# Designing an antibody Fv against an AbiEii/AbiGii toxin family protein

The target was a *Micromonospora* nucleotidyl transferase of the AbiEii/AbiGii toxin family, possibly a single domain of it.

Target sequence: MPCALTTWLTAPPRTSTSLRPLPCRFPVLAFEDAIGLKVRALHDRAAHRDYIDVRAANERLAWSELERLAARHTAGFALEELADRLGGVTERDSRTFRSYGLTEPQVDELRRWALRWEADIRARLANGETGPTGVPDDDWDTYLDQR

Starting heavy (HC) and light (LC) variable domains, each numbered sequentially: VH: EVQLQESGPSLVKPSQTLSLTCSVTGDSVTFDLFSWIRKFPGNKLEYMGYIDFDGYTFYHPSLKSRISITRDTSKNQYYLQLNSVTTEDTATYYCASDDNPVWGAGTTVTVSS VL: DIVLTQSPATLSVTPGDSVSLSCRASQSVAKFLHWYQQKSHESPRLLIKYATLRQSGIPSRFSGSGSGTDFTLSINSVETEDFGMYFCQQDLSYPWTFGGGTKLEIK

Backbone model:
């Protein structure tokens, strides 16, 4: 079982996220599933931790890969919904971000990161991109077979 | 909390080098992104450049041939050097941090014979 | 360079009036548009970051709106301490630029 996921998720800019290891037990497919579920949490919930976790994943995976992985695990995945959630980062209280160990400059860097991704998505949507289609219900294995 | 204070000459002759110091208290100069901004007569603001927490610098393209921003972590200071000044460089010069942003009080520099 | 055009250049009001200040960008700056206040003999003070995020200690009568190219700073019921210069600033694209400012003055 590879442990590399744990180490790269712990290295955000300006401070360490070494306090957030992921389990080393997962095979390669489980790694992609774990990342897809983290982006799903951002798409569906957008709690403070969801921004932190997905930014850590972005150190290794491009935004387009994160979007693709999320769509595999999210019924009704929509780039517009993800963009709305990313834009909402400024509505999240900085004190709660700080409770996860982020300094004020790191909270600002996280907000800038989320707002840049939002801007990228909205520009792509304005150019007619529709994004990856979410898997209906919990039938993602069937969806993967069709791809 | 973080405080910034500019220091340097108030009068510089044309063709000389303008050298300013920003003294930082309440935080390390390696903690944040630190900038130089100037305000011309007539209230026009220009972002001159910055030094990031890793020490990389970014300069306004119109100034790139004349400007240098450096820091000294042991003194907790960062510096502006602007070469070959002209009367058009007459302005109030501010240093600023990016976090929560804090600006210095500004120092007015006149470039005149 | 991204040009930020602020209007009006001067706005004369009496305390208690509500006002809106405009900033237009020559190309999209997304939400990377910030509002500063500068009173006479003071350094600039950040009011609003990322178009809408009011900074700590800024009165609730200040609010920001917009994204992309068109932005507005609103002041509901202007107070005497609000008179001064207001600048927008973008930091999406280098070089980072300021608008020309709007002077808010007592009528």
């Amino acid at each position: 079982m590879p442990c590399a996921l744990t180490t790269w998720l712990t290295a955000p800019p300006r401070t360490s996220t070494s306090l957030r290891p992921l389990p080393c037990r997962f095979p390669v497919l489980a790694f992609e599933d774990a990342i897809g579920l983290k982006v799903r949490a951002l798409h569906d919930r957008a709690a403070h931790r969801d921004y932190i976790d997905v930014r850590a994943a972005n150190e290794r995976l491009a935004w387009s890969e994160l979007e693709r992985l999320a769509a595999r695990h999210t019924a009704g995945f929509a780039l517009e919904e993800l963009a709305d959630r990313l834009g909402g980062v400024t509505e999240r209280d900085s004190r709660t971000f700080r409770s996860y160990g982020l300094t004020e400059p790191q909270v600002d860097e996280l907000r800038r990161w989320a707002l840049r991704w939002e801007a990228d998505i909205r520009a792509r949507l304005a150019n007619g991109e529709t994004g990856p289609t979410g898997v209906p219900d919990d039938d993602w294995d069937t969806y993967l077979d069709q791809r | 909390e973080v405080q910034l204070q500019e220091s340097g000459p108030s009068l510089v002759k044309p063709s000389q080098t303008l050298s300013l110091t920003c003294s930082v208290t309440g935080d390390s100069v390696t903690f944040d992104l630190f900038s130089w901004i100037r305000k011309f007569p007539g209230n026009k603001l220009e972002y001159m450049g910055y030094i990031d927490f890793d020490g990389y610098t970014f300069y306004h393209p119109s100034l790139k041939s004349r400007i240098s921003i450096t820091r000294d972590t042991s003194k907790n200071q960062y510096y502006l050097q602007l070469n070959s000044v002209t009367t058009e460089d007459t302005a109030t010069y501010y240093c600023a941090s990016d976090d929560n942003p804090v600006w210095g009080a500004g120092t007015t520099v006149t470039v005149s014979s | 360079d991204i040009v930020l055009t602020q209007s009006p250049a001067t706005l004369s009001v009496t305390p208690g009036d509500s006002v809106s200040l405009s900033c237009r960008a020559s190309q999209s700056v997304a939400k990377f548009l910030h509002w500063y206040q500068q009173k006479s003999h003071e350094s600039p003070r950040l009011l609003i970051k990322y178009a809408t995020l009011r900074q700590s200690g800024i009165p609730s009568r200040f609010s920001g709106s917009g994204s992309g190219t068109d932005f507005t700073l609103s002041i509901n019921s202007v107070e005497t301490e609000d008179f001064g210069m207001y600048f927008c600033q973008q930091d999406l694209s280098y070089p980072w630029t300021f608008g020309g400012g709007t002077k808010l003055e007592i009528k």

All structures and effects on binding come from a prediction model, so they are presumably reasonable guesses, but none was measured.

## LC F32L

LC F32L was predicted to weaken binding severely. In the starting design, our first reference, this CDR-L1 phenylalanine lay against target R112, L115 and R116. With leucine, the complex could not be placed reliably. Leucine is still hydrophobic, but perhaps lacked the broad, flat face needed to cover two arginines and a leucine.

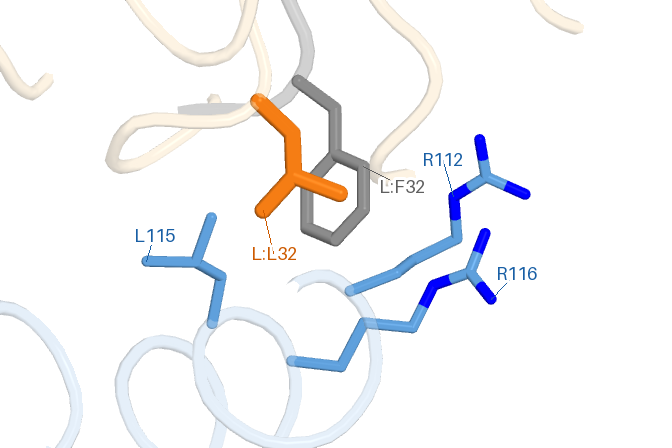
LC F32L beside target R112, L115 and R116, with the old side chain in gray, the new one in orange and the target in blue. Here and below, any dashes link polar atoms that lie close in one sampled model; the discussion ignores those that don't recur across predictions.

## LC F32S

LC F32S was also predicted to be strongly deleterious. Again, no dependable binding arrangement emerged. A small, polar serine would presumably leave most of the ring's space against target R112, L115 and R116 empty.

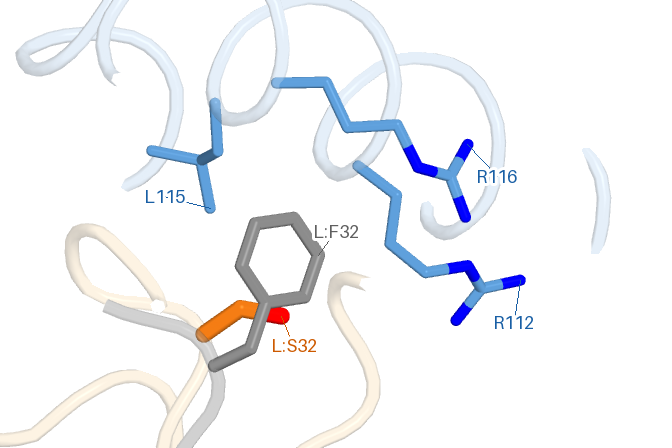
LC F32S with target R112, L115 and R116.

## LC L53M

LC L53M was predicted to strengthen binding. The CDR-L2 leucine had rested on target T90, and methionine kept that contact while adding R111. Its longer, flexible side chain probably reached surface that the branched leucine could not. This mutant became the reference.

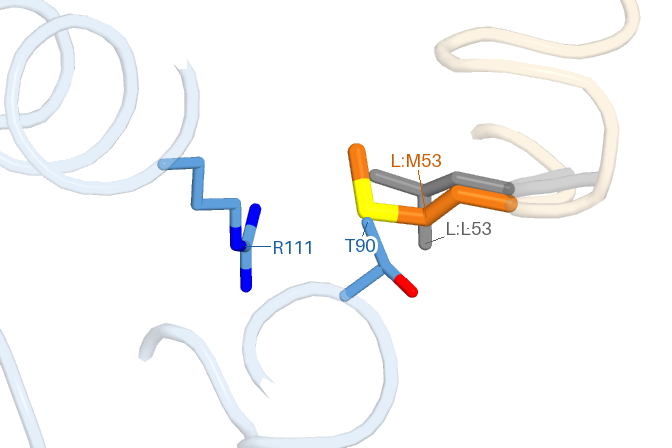
LC L53M with target T90 and R111.

## LC A30S

LC A30S was predicted to weaken binding. The CDR-L1 alanine had only grazed target A119, while serine brushed both A119 and L115. A hydroxyl may be unwelcome beside these nonpolar residues, though such faint contacts hardly explain the loss. Alanine stayed.

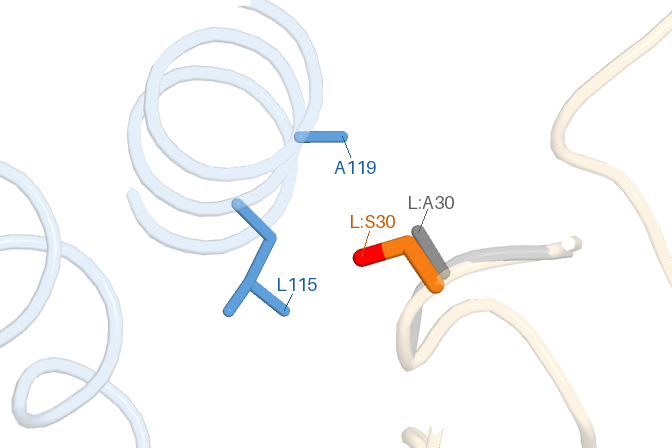
LC A30S with target L115 and A119.

## HC D99L, LC F32Y and LC D91E

Together, HC D99L, LC F32Y and LC D91E were predicted to be deleterious. In the reference, HC D99 in CDR-H3 sat against target E104 and P105, LC F32 covered its usual patch, and LC D91 in CDR-L3 held target R112 through a salt bridge and a backbone hydrogen bond.

The mutant docked differently. HC L99 met target R40, A41 and D44, with a backbone hydrogen bond to R40. LC Y32 lay against target E91 and R92 and hydrogen-bonded to the former, while LC E91 made a backbone hydrogen bond to target R92. These contacts apparently did not make up for those lost, but no single edit could be blamed. All three were dropped.

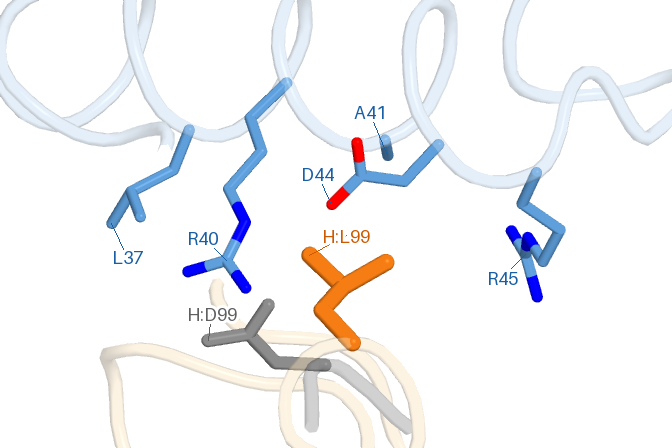
HC D99L near target L37, R40, A41, D44 and R45, with the old binder superimposed on the new pose.

## LC F32L on the M53 background

Repeated on the reference carrying LC M53, LC F32L was again predicted to weaken binding sharply. The model found no convincing pose, so the methionine evidently could not compensate for losing the ring against target R112, L115 and R116.

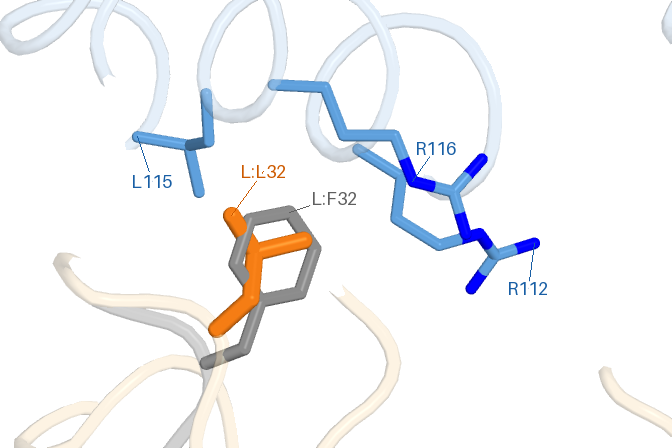
LC F32L with target R112, L115 and R116.

## LC S93T

LC S93T was predicted to be neutral. Neither residue made a persistent target contact from this CDR-L3 position, so the extra methyl group presumably had nothing to act on. The reference kept serine.

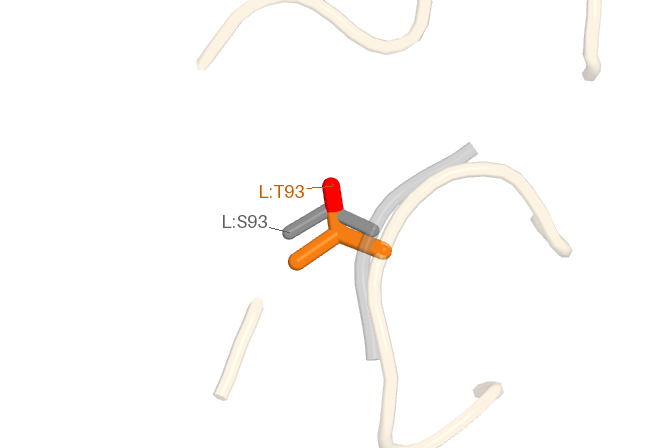
LC S93T, with no target residue near enough to be drawn.

## HC F31H, HC D99S and LC T52D

The combination of HC F31H, HC D99S and LC T52D was predicted to be beneficial. In CDR-H1, HC F31 had lightly touched target T103 and P105, and histidine touched only P105. HC S99 lay against target P105 and D108, where the aspartate had met E104 and P105. LC position 52, in CDR-L2, just skimmed target T90 before and after.

Removing a negative charge near target E104 and D108 is a plausible source of the gain, but the edits came together and none can take the credit. All three entered the reference.

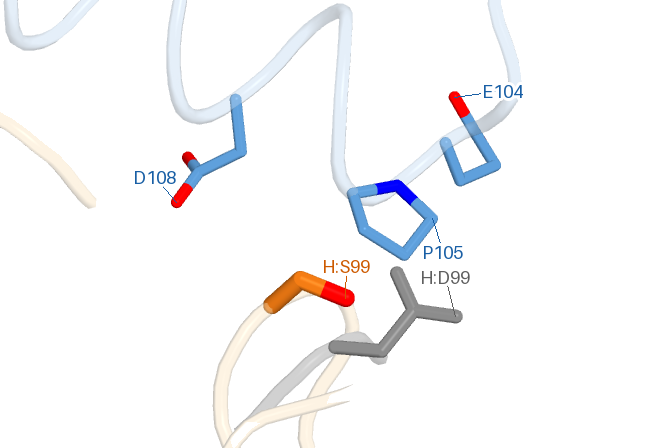
HC D99S with target E104, P105 and D108.

## LC Y50L

For LC Y50L, the prediction was much weaker binding. This CDR-L2 tyrosine had packed against target T90, R112 and L115 and hydrogen-bonded to D108. With leucine, the pose changed and the position lost any consistent contact. Both the ring and its hydroxyl may have mattered, but this edit removed them at once. Tyrosine was retained.

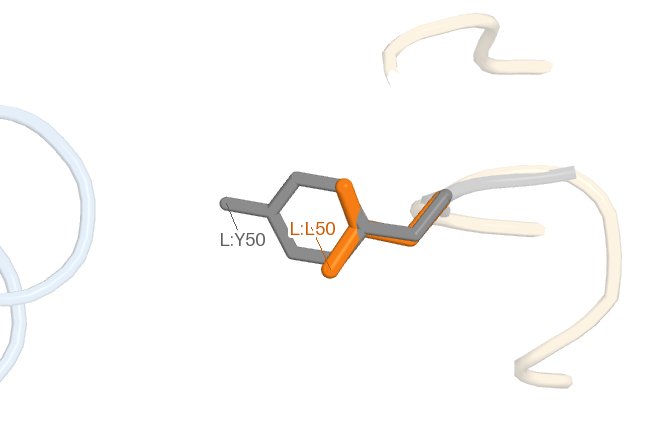
LC Y50L, with the old binder superimposed on the new pose and no target residue close enough to show.

## LC F32Q, LC K49H and LC D52S

LC F32Q, LC K49H and LC D52S were jointly predicted to be highly deleterious. The reference had the LC F32 ring on target R112, L115 and R116, a salt bridge from framework LC K49 to target D108, and a glancing contact between LC D52 and target T90. The mutant's placement was too uncertain to assign new contacts. Losing the phenylalanine might have sufficed, and a mostly uncharged histidine would be a poor replacement for the lysine, but these effects could not be separated. None of the edits was kept.

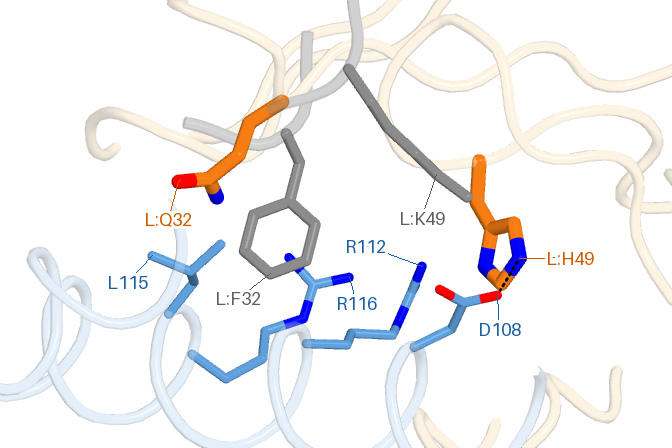
LC F32Q and LC K49H with target D108, R112, L115 and R116.

## HC S99T

HC S99T was predicted to leave binding about the same. Serine had contacted target P105 and D108, whereas threonine contacted E104 and P105. Either small, uncharged side chain seemed to suit this acidic stretch, and serine remained.

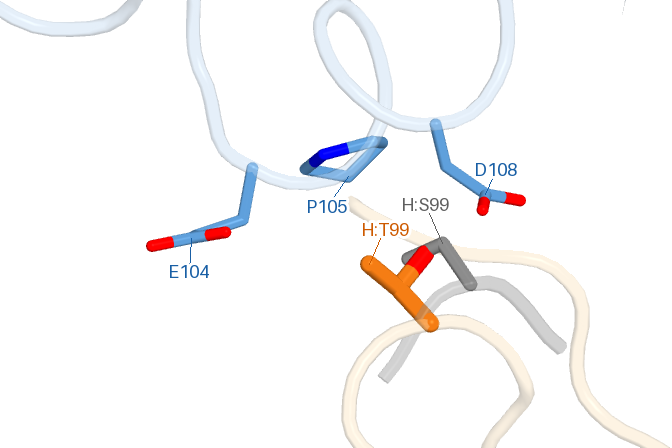
HC S99T with target E104, P105 and D108.

## LC F32N

A large loss of binding was predicted for LC F32N. The Fv had no well-defined placement on the target. Asparagine's amide is planar, but probably too small and polar to replace the ring against target R112, L115 and R116. The reference was unchanged.

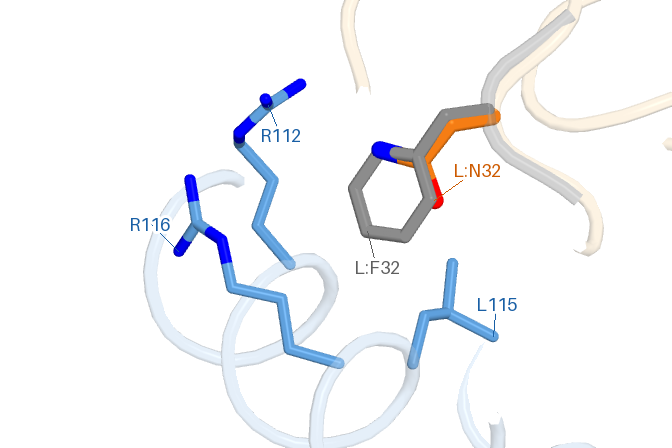
LC F32N near target R112, L115 and R116, with the mutant superimposed on the earlier design's pose.

## LC D52H

LC D52H was predicted to strengthen binding. Aspartate, like the original threonine, had made only marginal contact with target T90, but histidine formed a hydrogen bond to it. The imidazole likely offered reach and geometry that the shorter side chains lacked. This mutant became the reference.

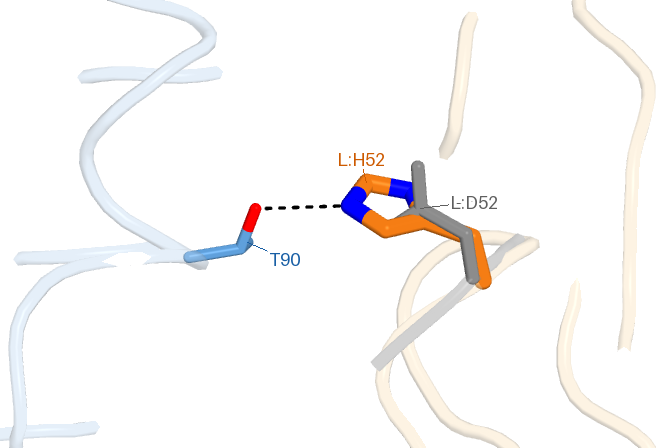
LC D52H with target T90.

## LC F32Y

On its own, LC F32Y was predicted to be strongly deleterious. Although the ring was preserved, the packing on target R112, L115 and R116 gave way to an unreliable pose. Aromaticity alone was therefore not enough. The site may have lacked room or a partner for the hydroxyl, though no contact showed this. Phenylalanine stayed.

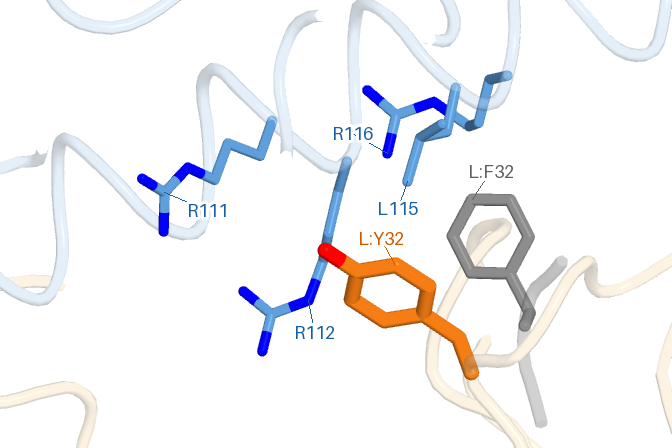
LC F32Y with target R111, R112, L115 and R116.

## The final design

The best design was the reference established by LC D52H. Relative to the start it carried HC F31H, HC D99S, LC T52H and LC L53M. It was predicted to bind far better, with a confidently modelled interface.

Final sequences: VH: EVQLQESGPSLVKPSQTLSLTCSVTGDSVTHDLFSWIRKFPGNKLEYMGYIDFDGYTFYHPSLKSRISITRDTSKNQYYLQLNSVTTEDTATYYCASDSNPVWGAGTTVTVSS VL: DIVLTQSPATLSVTPGDSVSLSCRASQSVAKFLHWYQQKSHESPRLLIKYAHMRQSGIPSRFSGSGSGTDFTLSINSVETEDFGMYFCQQDLSYPWTFGGGTKLEIK

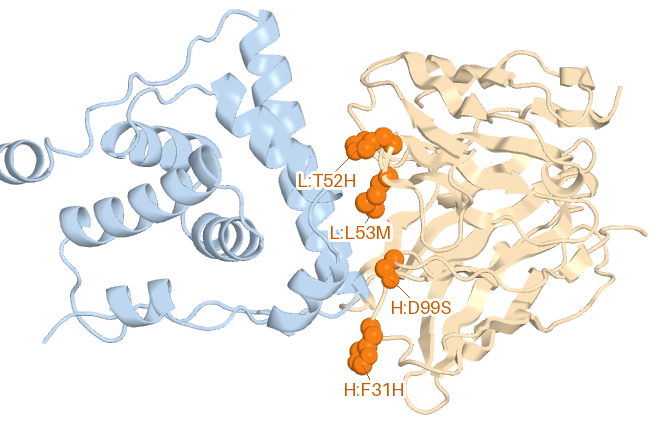
The final complex, with the target in pale blue, the binder in pale orange and side chains that differ from the start as orange spheres.

## What this target wants from a binder

The predictions favored a binder that covers the helical surface around target R112 and L115 with two aromatic side chains. LC position 32 called for phenylalanine specifically, as smaller, polar and even tyrosine replacements all fared poorly. LC position 50 favored tyrosine, which both packs on this surface and hydrogen-bonds to target D108.

Around that core, the modelled interface paired LC K49 with target D108, LC D91 with target R112, and LC K31 with target E118. These salt bridges look worth keeping, although none was tested alone. The gains traceable to single edits came near target T90, from a hydrogen-bonding histidine at LC 52 and a long, flexible methionine at LC 53 that also reached target R111.

The heavy chain covered target P105 with HC D32, F53 and S99, and HC F53 also met target E109. Serine and threonine served about equally at HC 99. HC D98 remained near the like-charged target D108, a possible liability that went untested. Above all, the predictions argued against replacing LC F32 or trading LC Y50 for leucine, and less strongly against serine at LC 30.